The starting design was a 70-residue minibinder that laid three β-strands against a cysteine dioxygenase from Thermomonosporaceae.

Target sequence: MVPDLTMRGQDDPHGRTITARPPTVGQLAARVRDLAARPSDWWRRVVFDDAGPVHVPLDAPDGVRLWLTTWPPGHGATVHGQVSTLLAGELAEVAIAADGVTERPLRANRVRVHGGPQTLTNPGPAFAVSLHAA

Starting binder sequence: SREALLARLKELVRERIREEDGRRVTVEPFRILRGPEGGKITVFALARDEEDPDDVFVRFFSFTLEEIAR

The predicted pose of the binder on its target:
């Protein structure tokens, strides 16, 4: 029989897809993964500043916000994207608990999903670069 | 000249990646991010693995003026 699932967007007179919808986490993750695999598309956009992290917006499809963040050694910031990945250098996630502060290193090129703001710091001796989406 | 500096920096990047990762690479375009302030030049390099040409990656490097001149 006809696979009705392929027609759901055509059959709904009030649930039309022409209304802009926010991207899903999966769409954000796929976009981040694809761009991370193509350094030729973003490496020229990196902005370097010893004073602290710098956020550089990137061109993105409608409804997607993409940006790079550069991190001088020893610097940190809170980030507000839904998805991120480490592209170069070192970053660690800082967690504050009642018994102290922990730092958990991020793996390079591993896409991470966030339920809320994350505090990241660069514990390494060089700059770091991360890609973020919302 | 600028050409000589770029060629030397490319050589140093290839050497550093070989030392750190054990990988042989071709160095694609790279950027000088900071000039010789504090006696160092910082580059952001794009490299391609010679044994796996689909593996393209980026690295930060800093080199002293002494390393560059050697």
């Amino acid at each position: 029989m006809v696979p009705d699932l392929t027609m759901r967007g055509q059959d709904d007179p009030h649930g039309r897809t022409i209304t802009a919808r926010p991207p899903t986490v999966g769409q954000l993750a796929a976009r981040v993964r694809d761009l991370a695999a193509r350094p030729s598309d973003w490496w020229r956009r990196v902005v370097f500043d010893d004073a602290g992290p710098v956020h550089v917006p990137l061109d993105a499809p409608d409804g997607v916000r993409l940006w790079l963040t550069t991190w001088p050694p020893g610097h940190g910031a809170t980030v507000h994207g839904q998805v991120s990945t480490l592209l170069a250098g070192e970053l660690a996630e800082v967690a504050i608990a009642a018994d102290g502060v922990t730092e958990r290193p991020l793996r390079a090129n591993r896409v991470r999903v966030h339920g809320g703001p994350q505090t990241l710091t660069n514990p390494g001796p060089a700059f770091a670069v991360s890609l973020h989406a919302a | 000249s600028r050409e000589a500096l770029l060629a030397r920096l490319k050589e140093l990047v290839r050497e550093r990646i070989r030392e750190e990762d054990g990988r042989r690479v071709t160095v694609e375009p790279f950027r000088i991010l900071r000039g010789p302030e504090g006696g160092k030049i910082t580059v952001f390099a794009l490299a391609r693995d010679e044994e796996d040409p689909d593996d393209v990656f980026v690295r930060f490097f800093s080199f002293t003026l002494e390393e560059i001149a050697r």

On the binder's first strand, Pro29 and Arg31 rested against target Trp43, Leu33 met target Phe48, and Arg34 paired with target Asp50. From the second strand, Phe44 and Leu46 covered a patch formed by the target's Pro39, Trp43 and Val46. On the third, Val58 touched target Pro39 and Trp42, while Phe60 reached target Ala88, Phe127 and Val129.

All structures and binding effects described here were computed, not measured. Each candidate carried one substitution in the binder and was compared with the baseline, the best design up to that point.

The first candidate, R31A, replaced an arginine that lay against target Trp43 and hydrogen-bonded to the target backbone at Trp43 and Val46. It was predicted to bind much more weakly. No reliable bound arrangement emerged, plausibly because alanine offered neither the reach nor the hydrogen-bond donors of arginine.

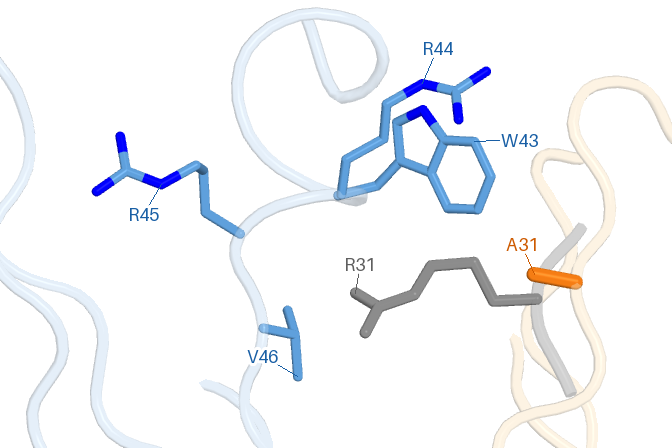
R31A laid onto the earlier design's pose, with the old side chain gray, the new one orange, and target Trp43, Arg44, Arg45 and Val46 blue. In every panel, a dashed line is a polar contact in that particular model; the discussion ignores those that don't recur across predictions.

F44L exchanged the second-strand ring touching target Trp43 and Val46 for a branched aliphatic side chain. Predicted binding weakened, and the binder could not be placed with confidence. Leucine, although hydrophobic, probably filled the space less well than a broad, flat ring.

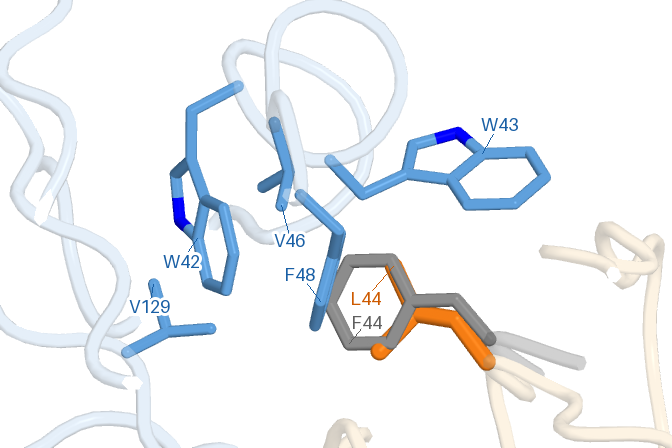
F44L among target Trp42, Trp43, Val46, Phe48 and Val129.

In F30V, the residue replaced was a first-strand phenylalanine that only grazed target Trp43. This candidate was predicted to bind much more tightly and became the baseline. Val30 had no lasting contact with the target, but binder Glu28 now met target Trp43 and binder Leu46 met target Ser40, while binder Pro29 eased away from Trp43. The benefit therefore seemed indirect: valine favors β-structure and may have helped the strand present its neighbors.

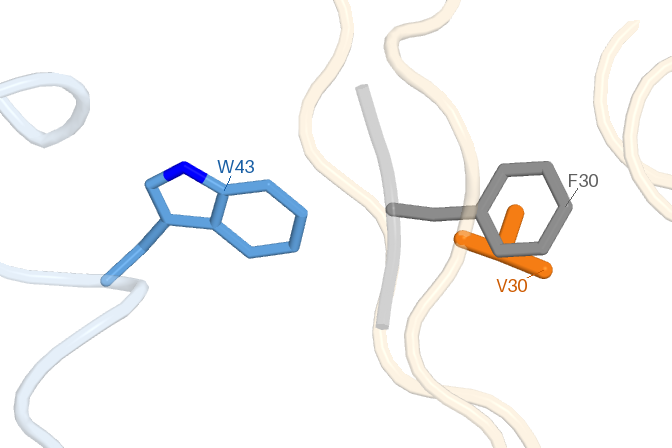
F30V near target Trp43.

With Val30 in place, F44L was tested again, the ring now contacting target Phe48 as well as Trp43 and Val46. The prediction was for much weaker binding. Again no dependable pose was found, suggesting that leucine could not span the patch the ring had covered.

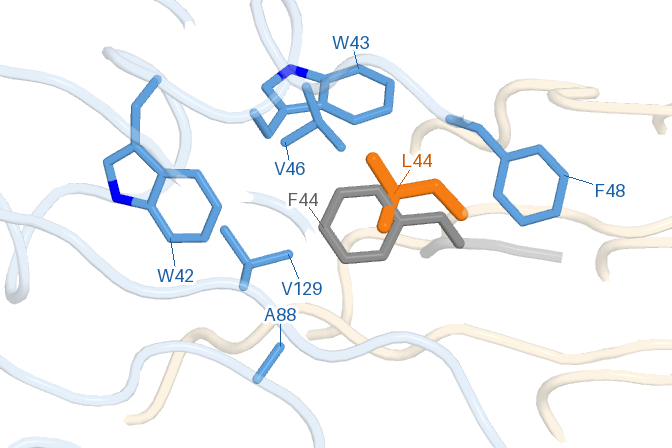
F44L in the Val30 background, with target Trp43, Val46, Phe48 and their neighbors.

F44Y added a hydroxyl to the same ring, between target Trp43, Val46 and Phe48. The candidate was predicted to bind far more weakly. Tyr44 kept those partners and hydrogen-bonded to the backbone of target Trp43, but binder Glu28, Leu46 and Phe60 lost their respective contacts with target Trp43, Ser40 and Gly89. Accommodating the hydroxyl may have shifted the sheet at a cost that the hydrogen bond did not repay.

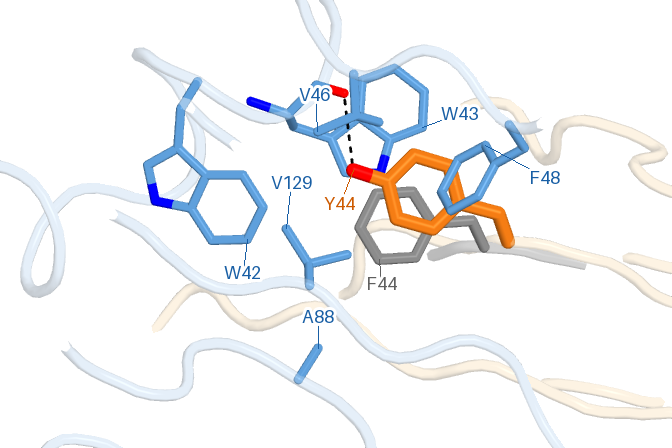
F44Y beside target Trp42, Trp43, Val46 and Phe48.

R34K substituted lysine for the first-strand arginine that formed a salt bridge with target Asp50. Predicted binding was essentially unchanged, and the baseline was retained. Lys34 made only glancing contact with the aspartate, implying that the bridge contributed little, as is common for ion pairs that compete with water.

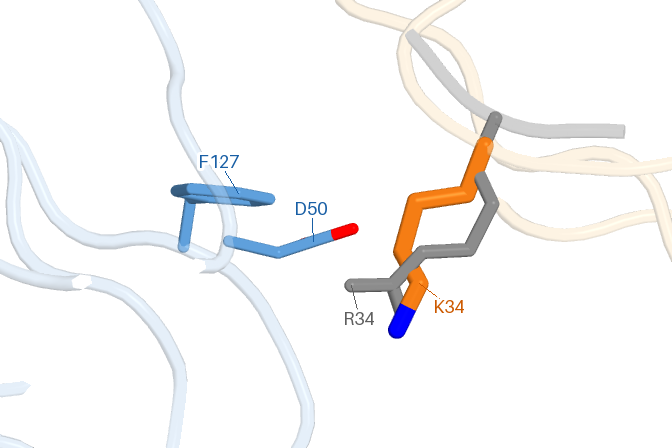
R34K with target Asp50 and Phe127.

P29I put a β-branched side chain in place of the first-strand proline, which by then just brushed target Trp43. Much weaker binding was predicted, and the model gave no trustworthy placement. So faint an original contact did not explain the result, although added bulk or an altered backbone shape might have.

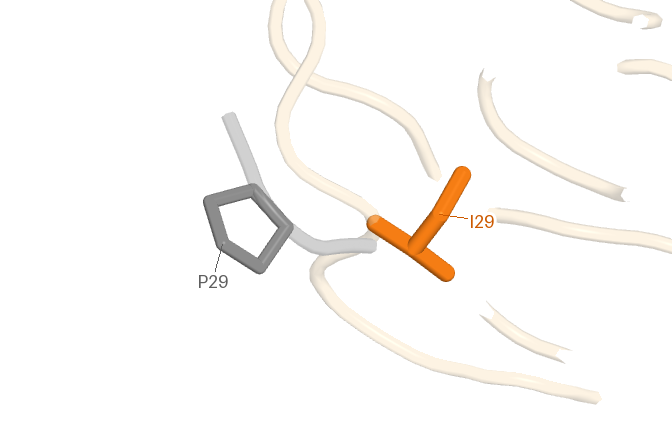
P29I, with no target residue close enough to be drawn.

P29G removed the side chain of that same proline at the edge of target Trp43. This candidate was predicted to bind more tightly, and Gly29 joined Val30 in the baseline. Glycine itself still scarcely met the tryptophan; elsewhere, binder Phe44 gained contact with target Trp42, and binder Glu28 left Trp43. Taken with the isoleucine result, this suggested that the position benefited from small size or backbone freedom.

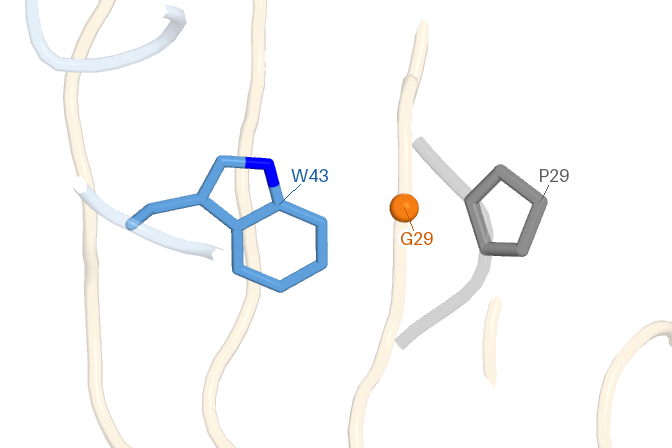
P29G next to target Trp43.

On the third strand, F60G removed a ring that nestled among target Phe48, Ala88, Phe127 and Val129. Computed binding became much weaker. Gly60 hardly reached target Phe127, which binder Leu33 now contacted, and binder Glu37 came near the like charge of target Asp50. Leaving a hydrophobic patch uncovered was the likeliest cause, perhaps compounded by repulsion.

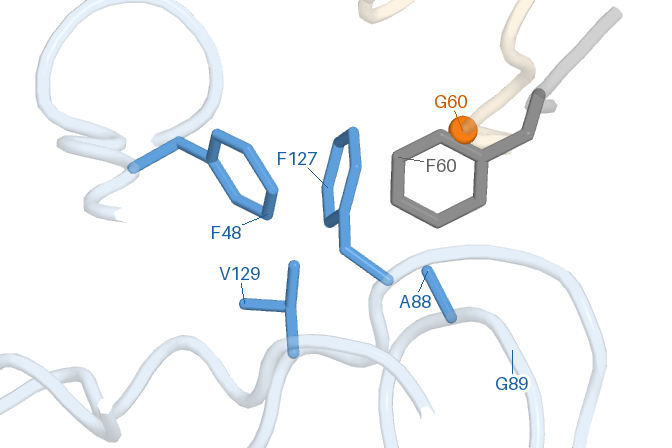
F60G facing target Phe48, Ala88, Gly89, Phe127 and Val129.

F60D offered a short, acidic side chain to the same nonpolar partners of the ring. It too was predicted to bind far more weakly. Asp60 merely skimmed target Gly89, and the interface rearranged: binder Leu33, Arg34 and Thr42 picked up target Phe127, Pro73 and Ala126, respectively, while binder Phe44 lost target Phe48. Like glycine, aspartate apparently could not replace the ring's surface, and its charge would have been costly to bury.

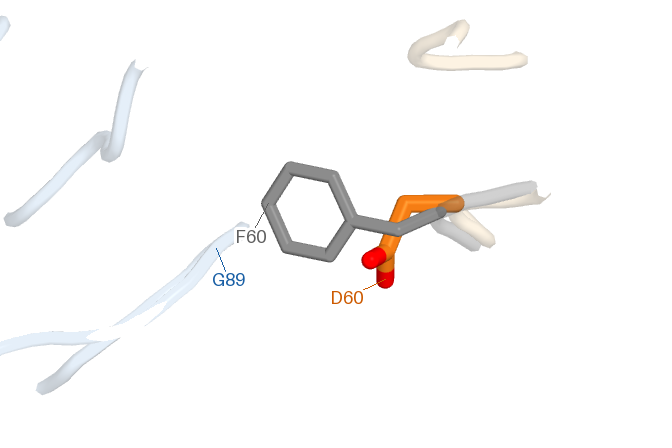
F60D near target Gly89, with the old binder laid onto the new pose.

F44L was then made in the Gly29 baseline, where the ring touched target Trp42, Trp43, Val46 and Phe48. The result was weaker predicted binding. Leu44 reached only Trp43 and Val46; binder Phe60 also lost target Ala88, though binder Arg31 gained target Arg44. The reduced footprint supported the inference that leucine was too small for this site.

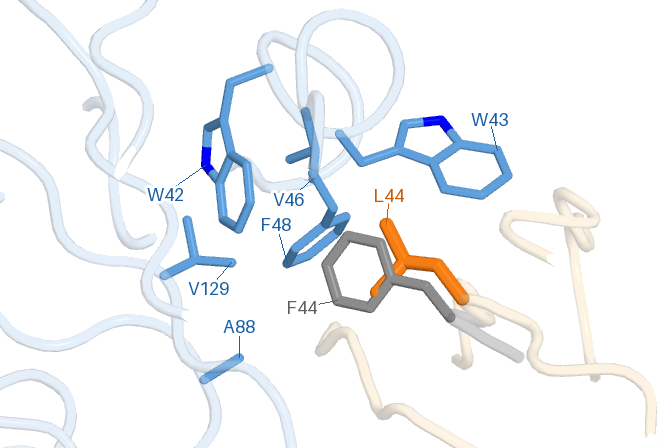
F44L in the Gly29 and Val30 background, with target Trp42, Trp43, Val46, Phe48 and Ala88.

R34V replaced the salt-bridge partner of target Asp50 with a small, uncharged residue. The candidate was predicted to bind about as tightly as the baseline, which kept its arginine. Val34 lay at the fringe of target Asp50 and Phe127, and binder Phe44 added a contact with target Val129. Even the positive charge thus appeared dispensable here.

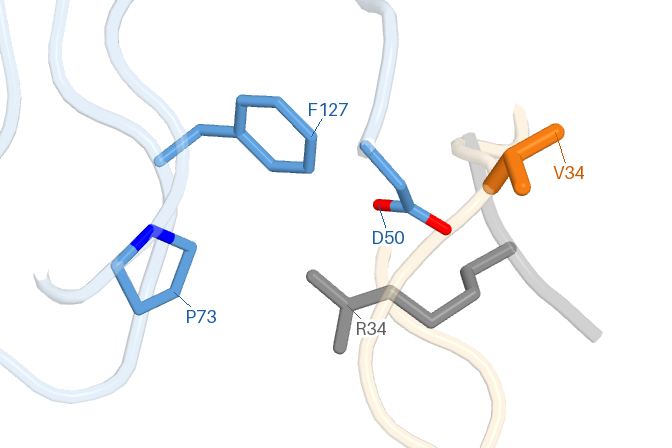
R34V with target Asp50, Pro73 and Phe127.

R31E reversed the charge of the residue that leaned on target Trp43 and hydrogen-bonded to the backbone there and at Val46. Binding was predicted to be weaker. Glu31 stayed against Trp43 and formed a salt bridge with target Arg44, while binder Phe44 traded target Trp42 for Val129. Like alanine, glutamate had no side-chain donor for backbone carbonyls, and the new ion pair evidently did not make up the loss.

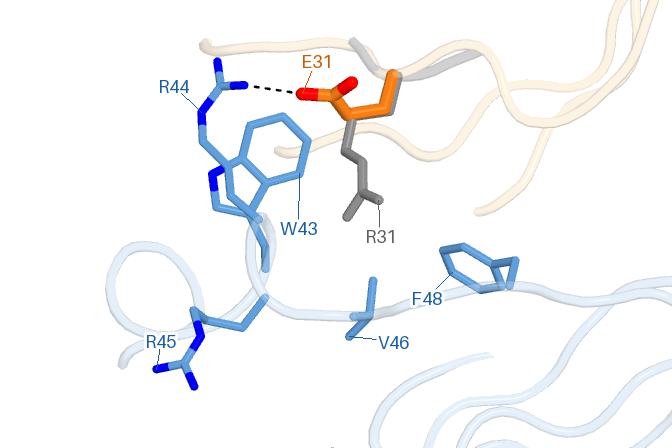
R31E alongside target Trp43, Arg44, Arg45, Val46 and Phe48.

V58M lengthened a third-strand side chain that sat against target Trp42 and Trp43. This candidate was predicted to bind more weakly. Met58 kept target Trp42 and extended to Pro39 and Leu87, but no longer met Trp43, and binder Phe44 lost its contact with Trp42. A compact valine probably fitted the tryptophan pair better than a long, flexible chain.

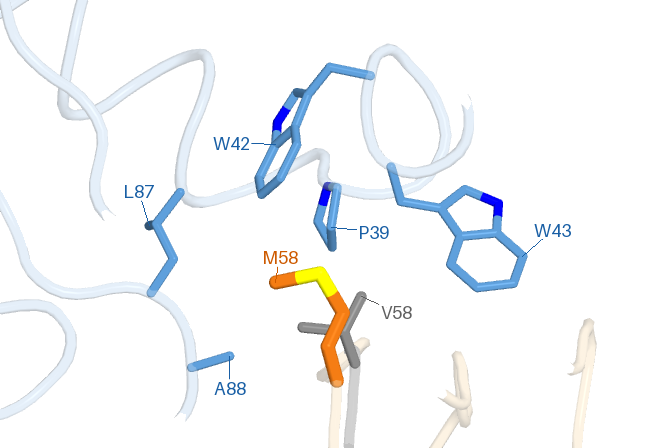
V58M among target Pro39, Trp42, Trp43, Leu87 and Ala88.

L33Y introduced an aromatic ring where a first-strand leucine had touched target Phe48. Tighter binding was predicted, and the substitution was carried into the baseline. Tyr33 contacted both Phe48 and Phe127 of the target, so the gain plausibly came from bridging aromatic residues on two separate loops.

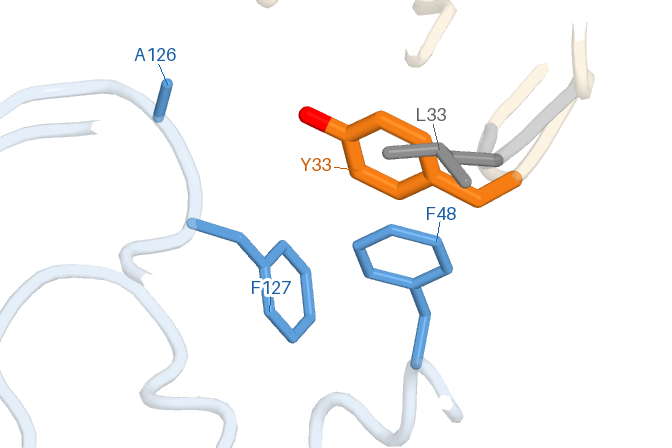
L33Y with target Phe48, Ala126 and Phe127.

In that background, V58W replaced the valine adjoining target Trp42 and Trp43 with a tryptophan. The candidate was predicted to bind much more weakly, and its position on the target was uncertain. Together with the methionine result, this pointed to limited room beside the target helix.

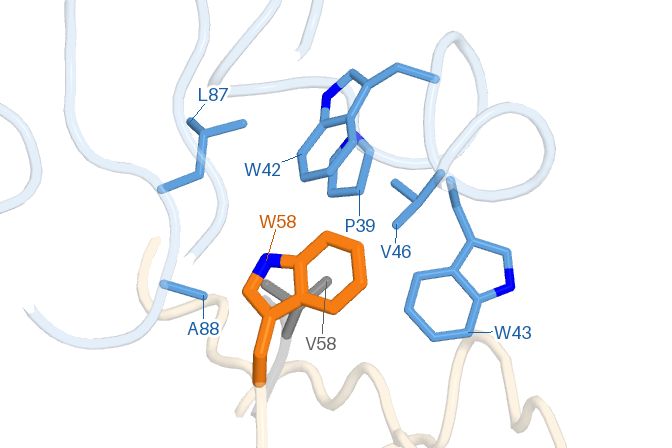
V58W near target Pro39, Trp42, Trp43, Val46 and Leu87.

The best design of the series combined P29G, F30V and L33Y. It was predicted to bind much more tightly than the starting design, and its interface was modelled with confidence.

Final binder sequence: SREALLARLKELVRERIREEDGRRVTVEGVRIYRGPEGGKITVFALARDEEDPDDVFVRFFSFTLEEIAR

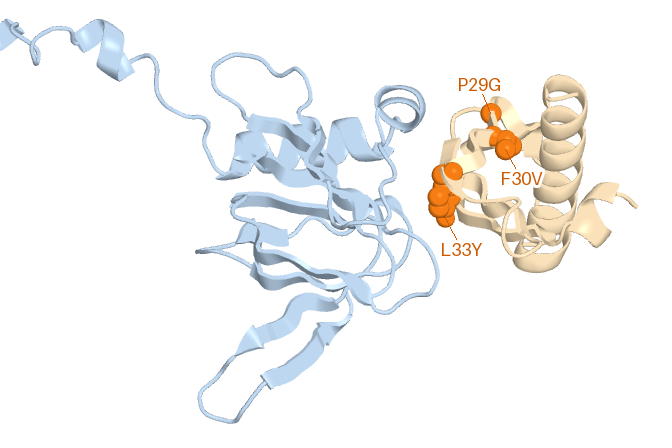
The final complex, with the target pale blue, the binder pale orange, and the side chains that differ from the start as orange spheres.

Overall, the predictions favored a sheet presenting closely fitted hydrophobic side chains to the target's helical Pro39, Trp42 and Trp43 and to the adjoining surface around Val46, Phe48 and Phe127. Binder Phe44 and Phe60 were central: position 44 preferred phenylalanine to both leucine and tyrosine, and position 60 tolerated neither glycine nor aspartate. Binder Arg31 supplied the important polar link, to the target backbone, whereas the salt bridge from Arg34 was optional. Tyrosine at binder position 33 spanned target Phe48 and Phe127, and a compact valine suited position 58. Binder Leu46 and Val56 also lay against target Pro39 but were never varied.

At the margin of the interface, the predictions favored glycine at binder position 29 and valine at 30, although neither made substantial contact. They disfavored isoleucine at 29, larger residues at 58, and trading the backbone hydrogen bonds at 31 for a salt bridge.